Interviewer: What surface does this minibinder cover?

Designer: A stretch of loops, strands and helices on the probable nicotinate-nucleotide adenylyltransferase of Staphylococcus aureus, mixing hydrophobic patches with polar groups. All structures here are computed, so every binding effect is a prediction, not a measurement.

Interviewer: The target sequence is: MKKIVLYGGQFNPIHTAHMIVASEVFHELQPDEFYFLPSFMSPLKKHNNFIDVQHRLTMIQMIIDELGFGDICDDEIKRGGQSYTYDTIKAFKEQHKDSELYFVIGTDQYNQLEKWYQIEYLKEMVTFVVVNRDKNSQNVENAMIAIQIPRVDISSTMIRQRVSEGKSIQVLVPKSVENYIKGEGLYEH

The starting binder is: EEFPDLSQMEFLDFMEDLGALERYYEYVVETQGPDSEEARSTRKLVEEERELFREMEEWMRNR

Predicted complex (target, then binder):
Amino acid sequence: MKKIVLYGGQFNPIHTAHMIVASEVFHELQPDEFYFLPSFMSPLKKHNNFIDVQHRLTMIQMIIDELGFGDICDDEIKRGGQSYTYDTIKAFKEQHKDSELYFVIGTDQYNQLEKWYQIEYLKEMVTFVVVNRDKNSQNVENAMIAIQIPRVDISSTMIRQRVSEGKSIQVLVPKSVENYIKGEGLYEH
Amino acid sequence: EEFPDLSQMEFLDFMEDLGALERYYEYVVETQGPDSEEARSTRKLVEEERELFREMEEWMRNR
Repeated sequence: MKKIVLYGGQFNPIHTAHMIVASEVFHELQPDEFYFLPSFMSPLKKHNNFIDVQHRLTMIQMIIDELGFGDICDDEIKRGGQSYTYDTIKAFKEQHKDSELYFVIGTDQYNQLEKWYQIEYLKEMVTFVVVNRDKNSQNVENAMIAIQIPRVDISSTMIRQRVSEGKSIQVLVPKSVENYIKGEGLYEH
Repeated sequence: EEFPDLSQMEFLDFMEDLGALERYYEYVVETQGPDSEEARSTRKLVEEERELFREMEEWMRNR
């Protein structure tokens, strides 16, 4: 049975902490396929340095090229943003019936998991992979996987702010992504 | 009943990103002090993102 990992986020921009999560999960689970699942950007995000979706996709591909694994699943983008994670996973599962799905989440998301739309059905469709960056161990439900990763507190919001202030983002993203952000003039207002 | 969400993945990502920003702020306060330039700048950013987070929550509730 094929193992498929899904890693969701806005990736605005994708950065070094995302790379660490992807790499640690990939090497721990050794999946057959790994998908970055970029979200649609809602109207409430327009005061957060909104950029064309093609820029986000390009930067994710640069990370994929650096990692040497992964693909992009654009289902959330095609749907136009009015969706729950349940809807996206249900559609994905129907297209990959002979697969085991693993869905990556962080500690903050895990702590709110019982509030997710249709969470009990979602638990039947995926195995949650809970990535913990904190010093404290994370206790997860028996059917879930907990992965401890190196603690790196990098925020896309911090990166966008530094660019707008003319400050360095060196190493916060890989060099290719840094050059792309500068070359396209992203986040400069 | 359920949490309505036009883009639930986006909201969940915002939550994780804000958490990382808050932990960075705590580190800056610890190492440079609460009145350092970096602490004041980061605090302003945290406060702005927290307000946006509350707006997203309110919007989802009113749907």

The first step makes Phe3Trp, Leu6Thr, Leu52His and Trp59Val in the binder. Phe3 has no steady partner, both leucines graze the target, and Trp59 rests on target Leu44. Would this improve our design?

Designer: No, it is a predicted setback. Trp3 hydrogen-bonds to target Gln82 and Tyr84, and Thr6 to target Ser42. However, binder Glu10 loses a bond to that serine and Val59 makes no steady contact, which may outweigh the gains.

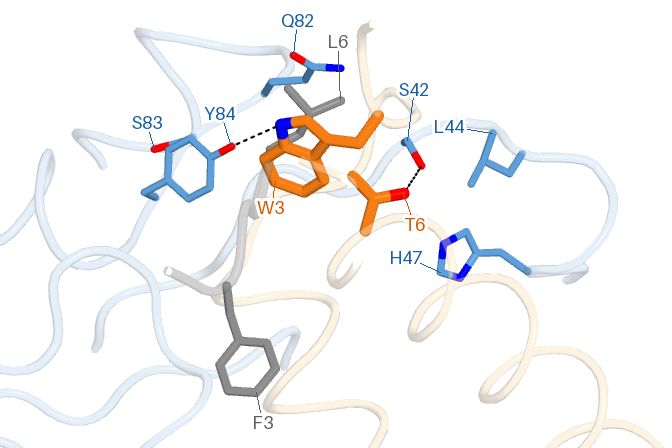
Phe3Trp and Leu6Thr near target Ser42, Gln82 and Tyr84, with old side chains gray, new ones orange and target residues blue. Throughout, dashed lines are the polar contacts of just the one model drawn; the description keeps to bonds found in a majority of the models.

Interviewer: Take Pro4Val, Tyr24His and Glu49Gln. Pro4 has no steady contact, Tyr24 meets target Met158 and Arg162, and Glu49 touches target Thr157. Is an improvement predicted?

Designer: Yes, and this becomes the baseline. His24 keeps the Met158 contact, while Gln49 adds a hydrogen bond to Thr157. That bond may help, though no substitution is tested alone.

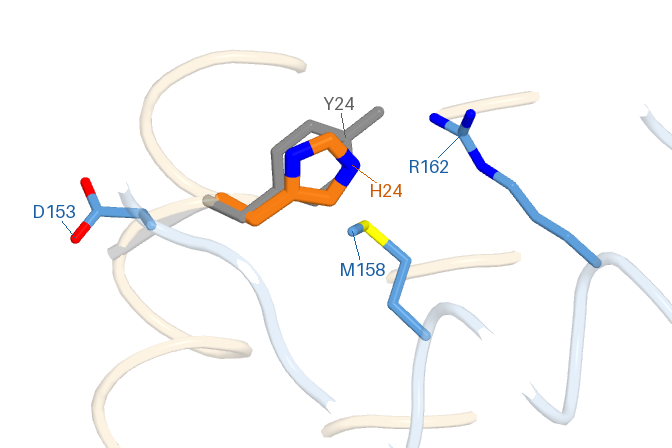
Tyr24His beside target Asp153, Met158 and Arg162.

Interviewer: Next come Glu2Asp, Phe14Leu, His24Gln and Glu38Asp. On the target, Glu2 touches Lys46, His24 touches Met158 and Glu38 brushes Arg162, while Phe14 has no steady partner. Should this bind worse?

Designer: Yes, far worse in the prediction. Gln24 trades Met158 for the backbone of target Asp153, and binder Asp17 and Ala20 lose packing against target Ser156 and Ser155. The first helix may sit less snugly.

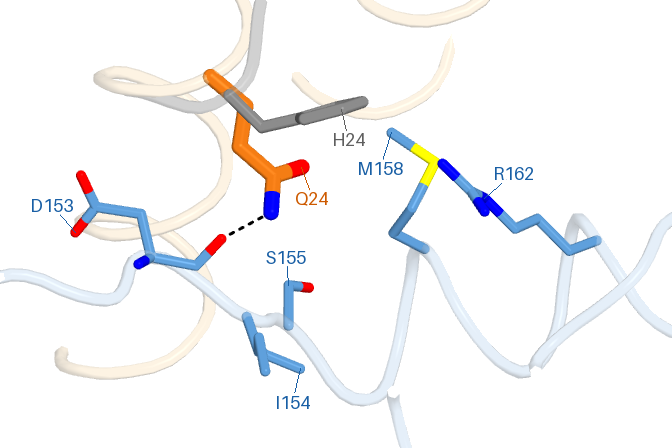
His24Gln with target Asp153, Ser155 and Met158.

Interviewer: How do Phe3Trp, Glu10Lys and Glu16Tyr change binding? Phe3 touches target His47, Glu10 skims the loop around target Ser42, and Glu16 forms a salt bridge with target Arg133.

Designer: They sharply erode predicted binding. Tyr16 lies against target Ala17 and Arg133, the salt bridge is gone, and the binder shifts. The ring's bulk or the charge reversal at position 10 could be responsible.

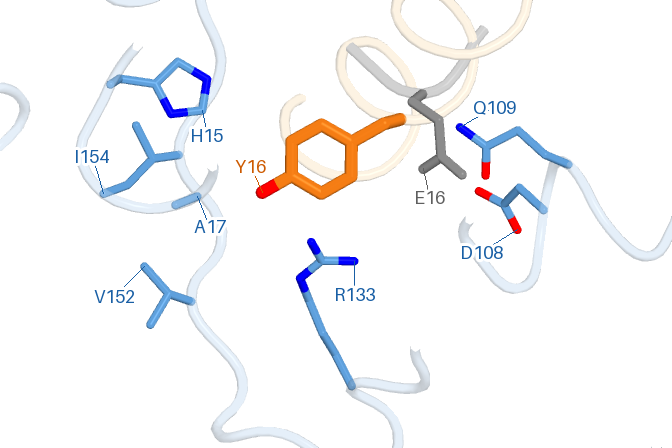
Glu16Tyr among target Ala17, Asp108 and Arg133.

Interviewer: Imagine Gln8Leu, Asp17Tyr and Leu45Thr. Gln8 hydrogen-bonds to target Ser83 and Thr85, Asp17 to target Ser155, Ser156 and Thr157, and Leu45 touches target Thr157 and Gln161. How would affinity compare?

Designer: Predicted affinity is much lower. The binder repositions, with Leu8 against target Ile89, Trp116 and Leu122, and Tyr17 against target Lys45 and His47. It has probably lost two polar anchors.

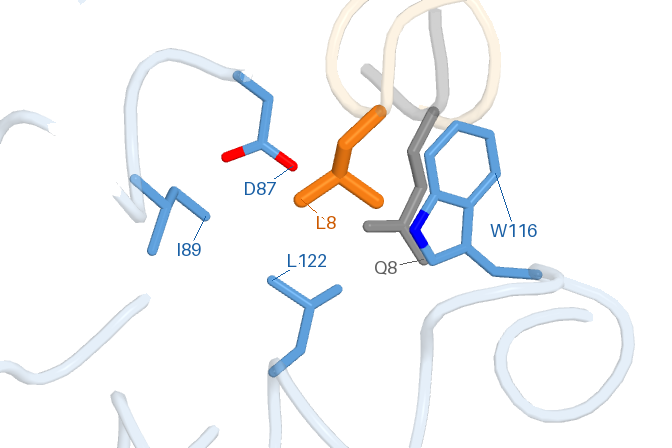
Gln8Leu with target Ile89, Trp116 and Leu122.

Interviewer: Binder Asp17 holds that serine and threonine cluster, Glu38 grazes target Arg162, and Gln49 bonds to target Thr157. Would Asp17Asn, Glu38Asp and Gln49Arg strengthen binding?

Designer: No, it is expected to weaken greatly. Asn17 keeps only a bond to Thr157, and Arg49 approaches the like-charged target Arg160. A carboxylate suits the hydroxyls and backbone NH groups at the start of a helix, so a neutral amide may be a poor replacement.

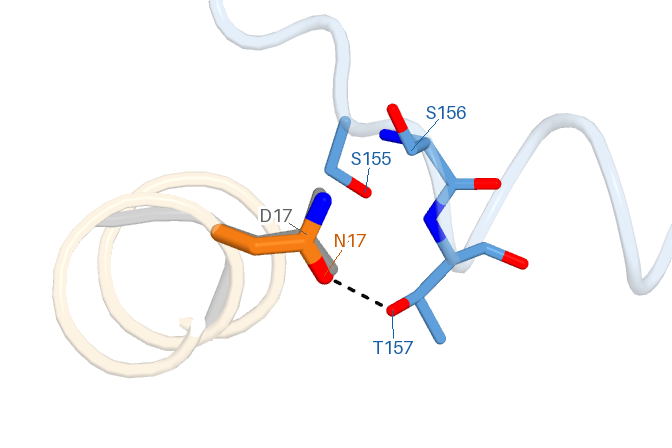
Asp17Asn facing target Ser155, Ser156 and Thr157.

Interviewer: Consider Glu2Asp, Asp5Tyr, Met9Glu and Glu16Val. On the target, Glu2 meets Lys46, Asp5 meets Phe40 and Gly81, Met9 nestles among Leu37, Glu76 and Phe103, and Glu16 pairs with Arg133. Would switching improve on the baseline?

Designer: No, the models show a large setback. Glu9 bonds to target Thr85 but brings negative charge beside Glu76 in a partly hydrophobic pocket, which is probably costly. Val16 also gives up the salt bridge.

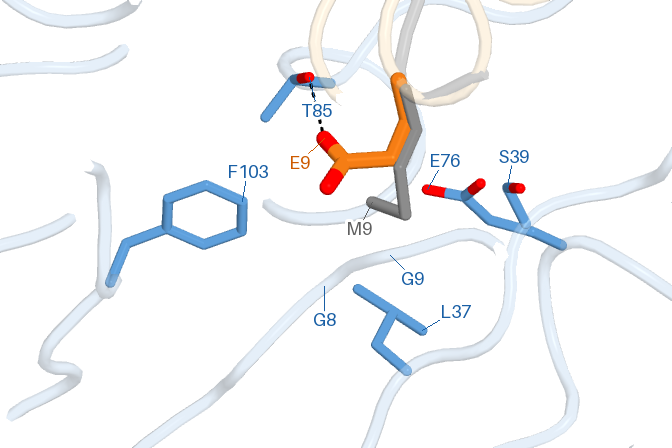
Met9Glu among target Leu37, Glu76, Thr85 and Phe103.

Interviewer: What about Glu1Trp, Asp5Gln and Ala20Met? Glu1 has no steady partner, Asp5 touches target Phe40 and Gly81, and Ala20 sits against target Ser155. Is that predicted to be better?

Designer: No, worse. Gln5 gains a backbone bond to target Ser42 but leaves Phe40. Met20 reaches target Ile154 while binder Asp17 loses packing against target Ser156, perhaps through crowding.

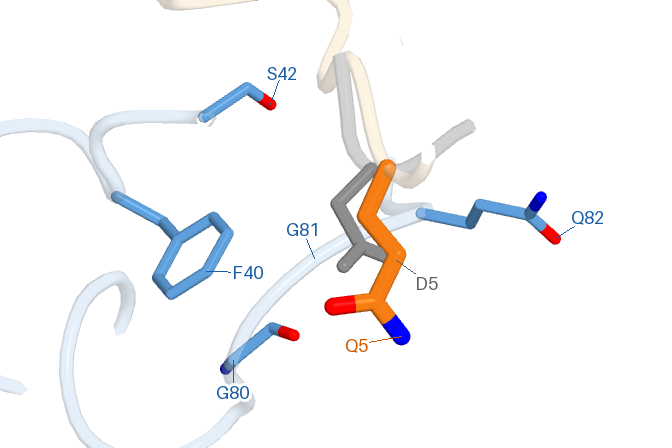
Asp5Gln near target Phe40, Ser42 and Gly81.

Interviewer: This step has Glu2Pro, Met9Leu and Glu16Gln, at residues touching the target's Lys46, Phe103 pocket and Arg133, respectively. Should it bind worse than the baseline?

Designer: Yes, it is predicted to. Pro2 has no steady contact, Leu9 falls short of Phe103, and Gln16 only grazes target Ile105 and Gly106. These losses may add up, but their separate effects are unclear.

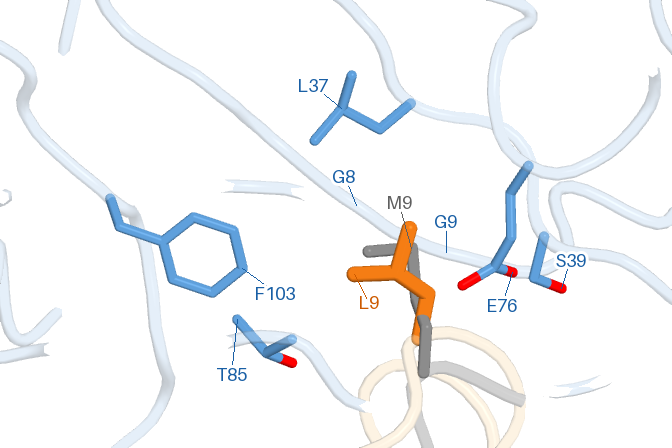
Met9Leu with target Leu37, Ser39, Glu76 and Phe103.

Interviewer: What do Glu2Lys, Asp17Glu, Arg23Thr and Glu38Gln do to binding? On the target, Glu2 touches Lys46, Asp17 holds the Ser155 cluster, Arg23 forms salt bridges with Asp108 and Asp153, and Glu38 brushes Arg162.

Designer: They erode it severely in the models. The binder cannot be placed reliably, so there are no new contacts to interpret. Lengthening Asp17 and removing Arg23 are both plausible causes.

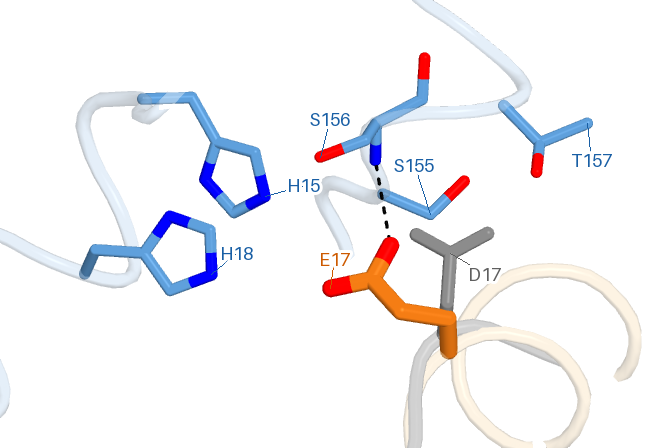
Asp17Glu with target His18, Ser155 and Thr157.

Interviewer: Picture Asp5Tyr, Met9Ser and Asp17His, replacing residues that meet the target's Phe40, Phe103 pocket and Ser155 cluster. How would affinity compare?

Designer: Computed affinity is far lower, again without a dependable binding position. Serine may underfill the pocket, and histidine lacks aspartate's negative charge.

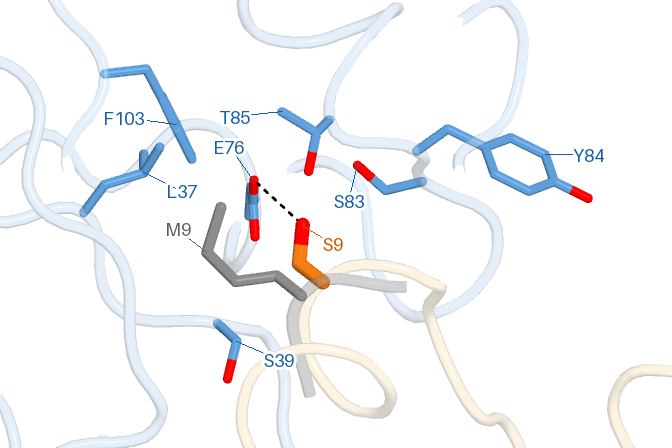
Met9Ser near target Leu37, Glu76 and Phe103.

Interviewer: Suppose the binder carries Asp5Asn, Gln8Glu, Glu16Gln and Gln49Glu. On the target, Asp5 touches Phe40 and Gly81, Gln8 bonds to Ser83 and Thr85, Glu16 lies near both Arg133 and Asp108, and Gln49 bonds to Thr157. Would binding get stronger?

Designer: Yes, predicted binding strengthens, and all four enter the baseline. Glu8 keeps the old bonds, adds one to the backbone of target Tyr117 and touches target Trp116. Asn5's backbone bonds to target Ser42 and Gln82. Gln16 bonds to the backbone of target Gly106, with no charge to repel Asp108. Together these may outweigh the lost salt bridge and the bond lost as position 49 reverts.

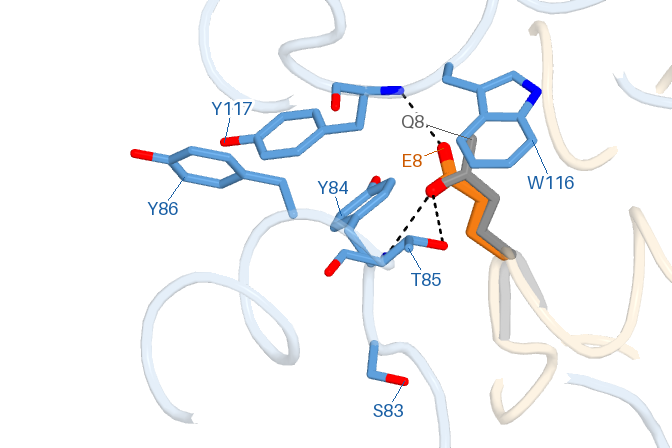
Gln8Glu among target Thr85, Trp116 and Tyr117.

Interviewer: Now Val4Thr, Glu10Ala, Gln16Asn and Leu45Asn. On the target, Val4 grazes Gln82, Glu10 bonds to Ser42, Gln16 bonds to Gly106, and Leu45 touches Thr157 and Gln161. Would this swap improve things?

Designer: No, it is a large predicted setback. Thr4 picks up a bond to Ser42, but Ala10 and Asn16 lose their hydrogen bonds, and Asn45 leaves Thr157. The shorter side chains at 10 and 16 probably cannot reach their partners.

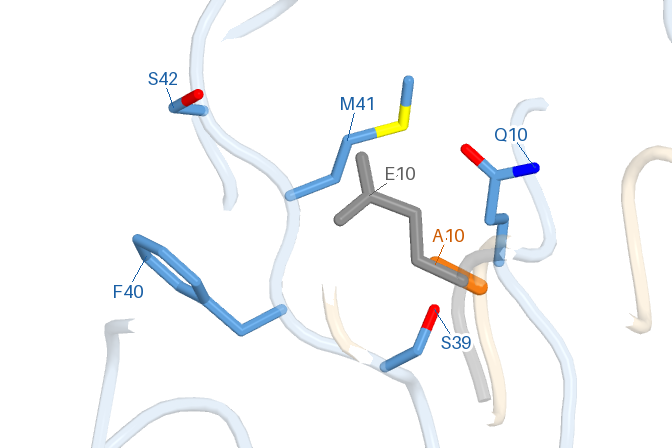
Glu10Ala beside target Gln10, Met41 and Ser42.

Interviewer: Are Val4Ala, Met9Leu and Pro34Ala predicted to help? Val4 brushes target Gln82, Met9 occupies the target's Phe103 pocket, and Pro34 has no steady partner.

Designer: No, the result is roughly equal, so the baseline stays. Leu9 loses Phe103 but touches target Gly8, Leu37, Ser39 and Glu76. The pocket seems to tolerate leucine, at least in this background.

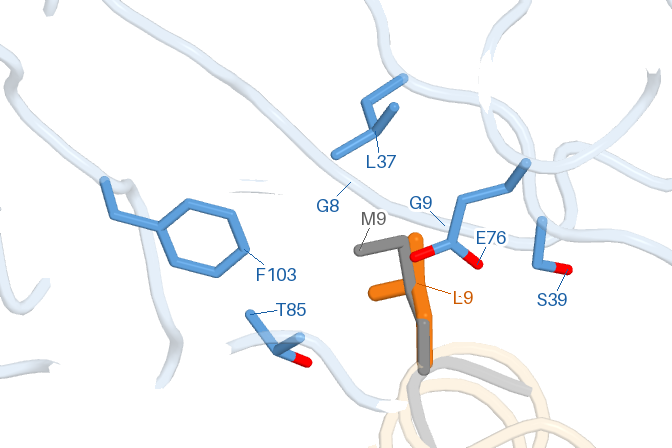
Met9Leu among target Gly8, Leu37 and Phe103.

Interviewer: Take Glu2Ile, Ser7Asp and Glu38Trp. Glu2 contacts target Leu44 and Lys45, Ser7 rests against target Ser83, and Glu38 grazes target Arg162. Should binding be worse?

Designer: Yes, much worse by prediction. No trustworthy placement emerges, so contacts cannot explain it.

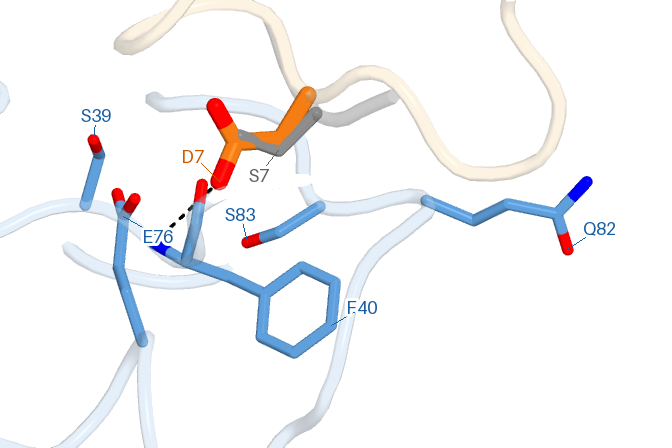
Ser7Asp near target Glu76, Gln82 and Ser83.

Interviewer: Which design comes out best?

Designer: The one carrying Pro4Val, Asp5Asn, Gln8Glu, Glu16Gln and Tyr24His. Its interface is modelled confidently, and it is predicted to bind far better than the start.

Its sequence is: EEFVNLSEMEFLDFMQDLGALERHYEYVVETQGPDSEEARSTRKLVEEERELFREMEEWMRNR

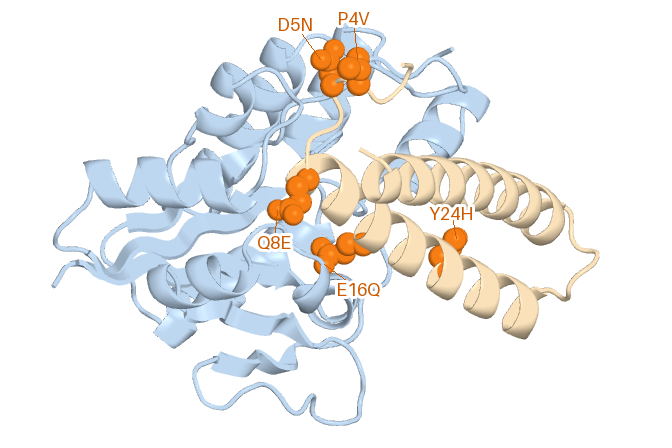
The final complex, with the target pale blue, the binder pale orange and side chains that differ from the start as orange spheres.

Interviewer: So what does this target want from a binder?

Designer: The substitutions come in groups, so individual preferences are inferred, but the predictions favor a first helix anchored at several points. Binder Asp17 grips target Ser155 through Thr157, and every variant replacing it fares far worse, even with asparagine or glutamate. Position 9 favors a hydrophobic methionine or leucine beside target Leu37. Glutamates at 8 and 10 and glutamine at 16 have the reach to hydrogen-bond with the target's backbone.

Around these, the best design keeps a small Ala20, a positive Arg23 against target Asp108 and Asp153, His24 against target Met158, and Leu45 against target Thr157. The predictions argue against a charged or small polar residue at 9, shortened side chains at 10 or 16, and added bulk at 16, 17 or 20.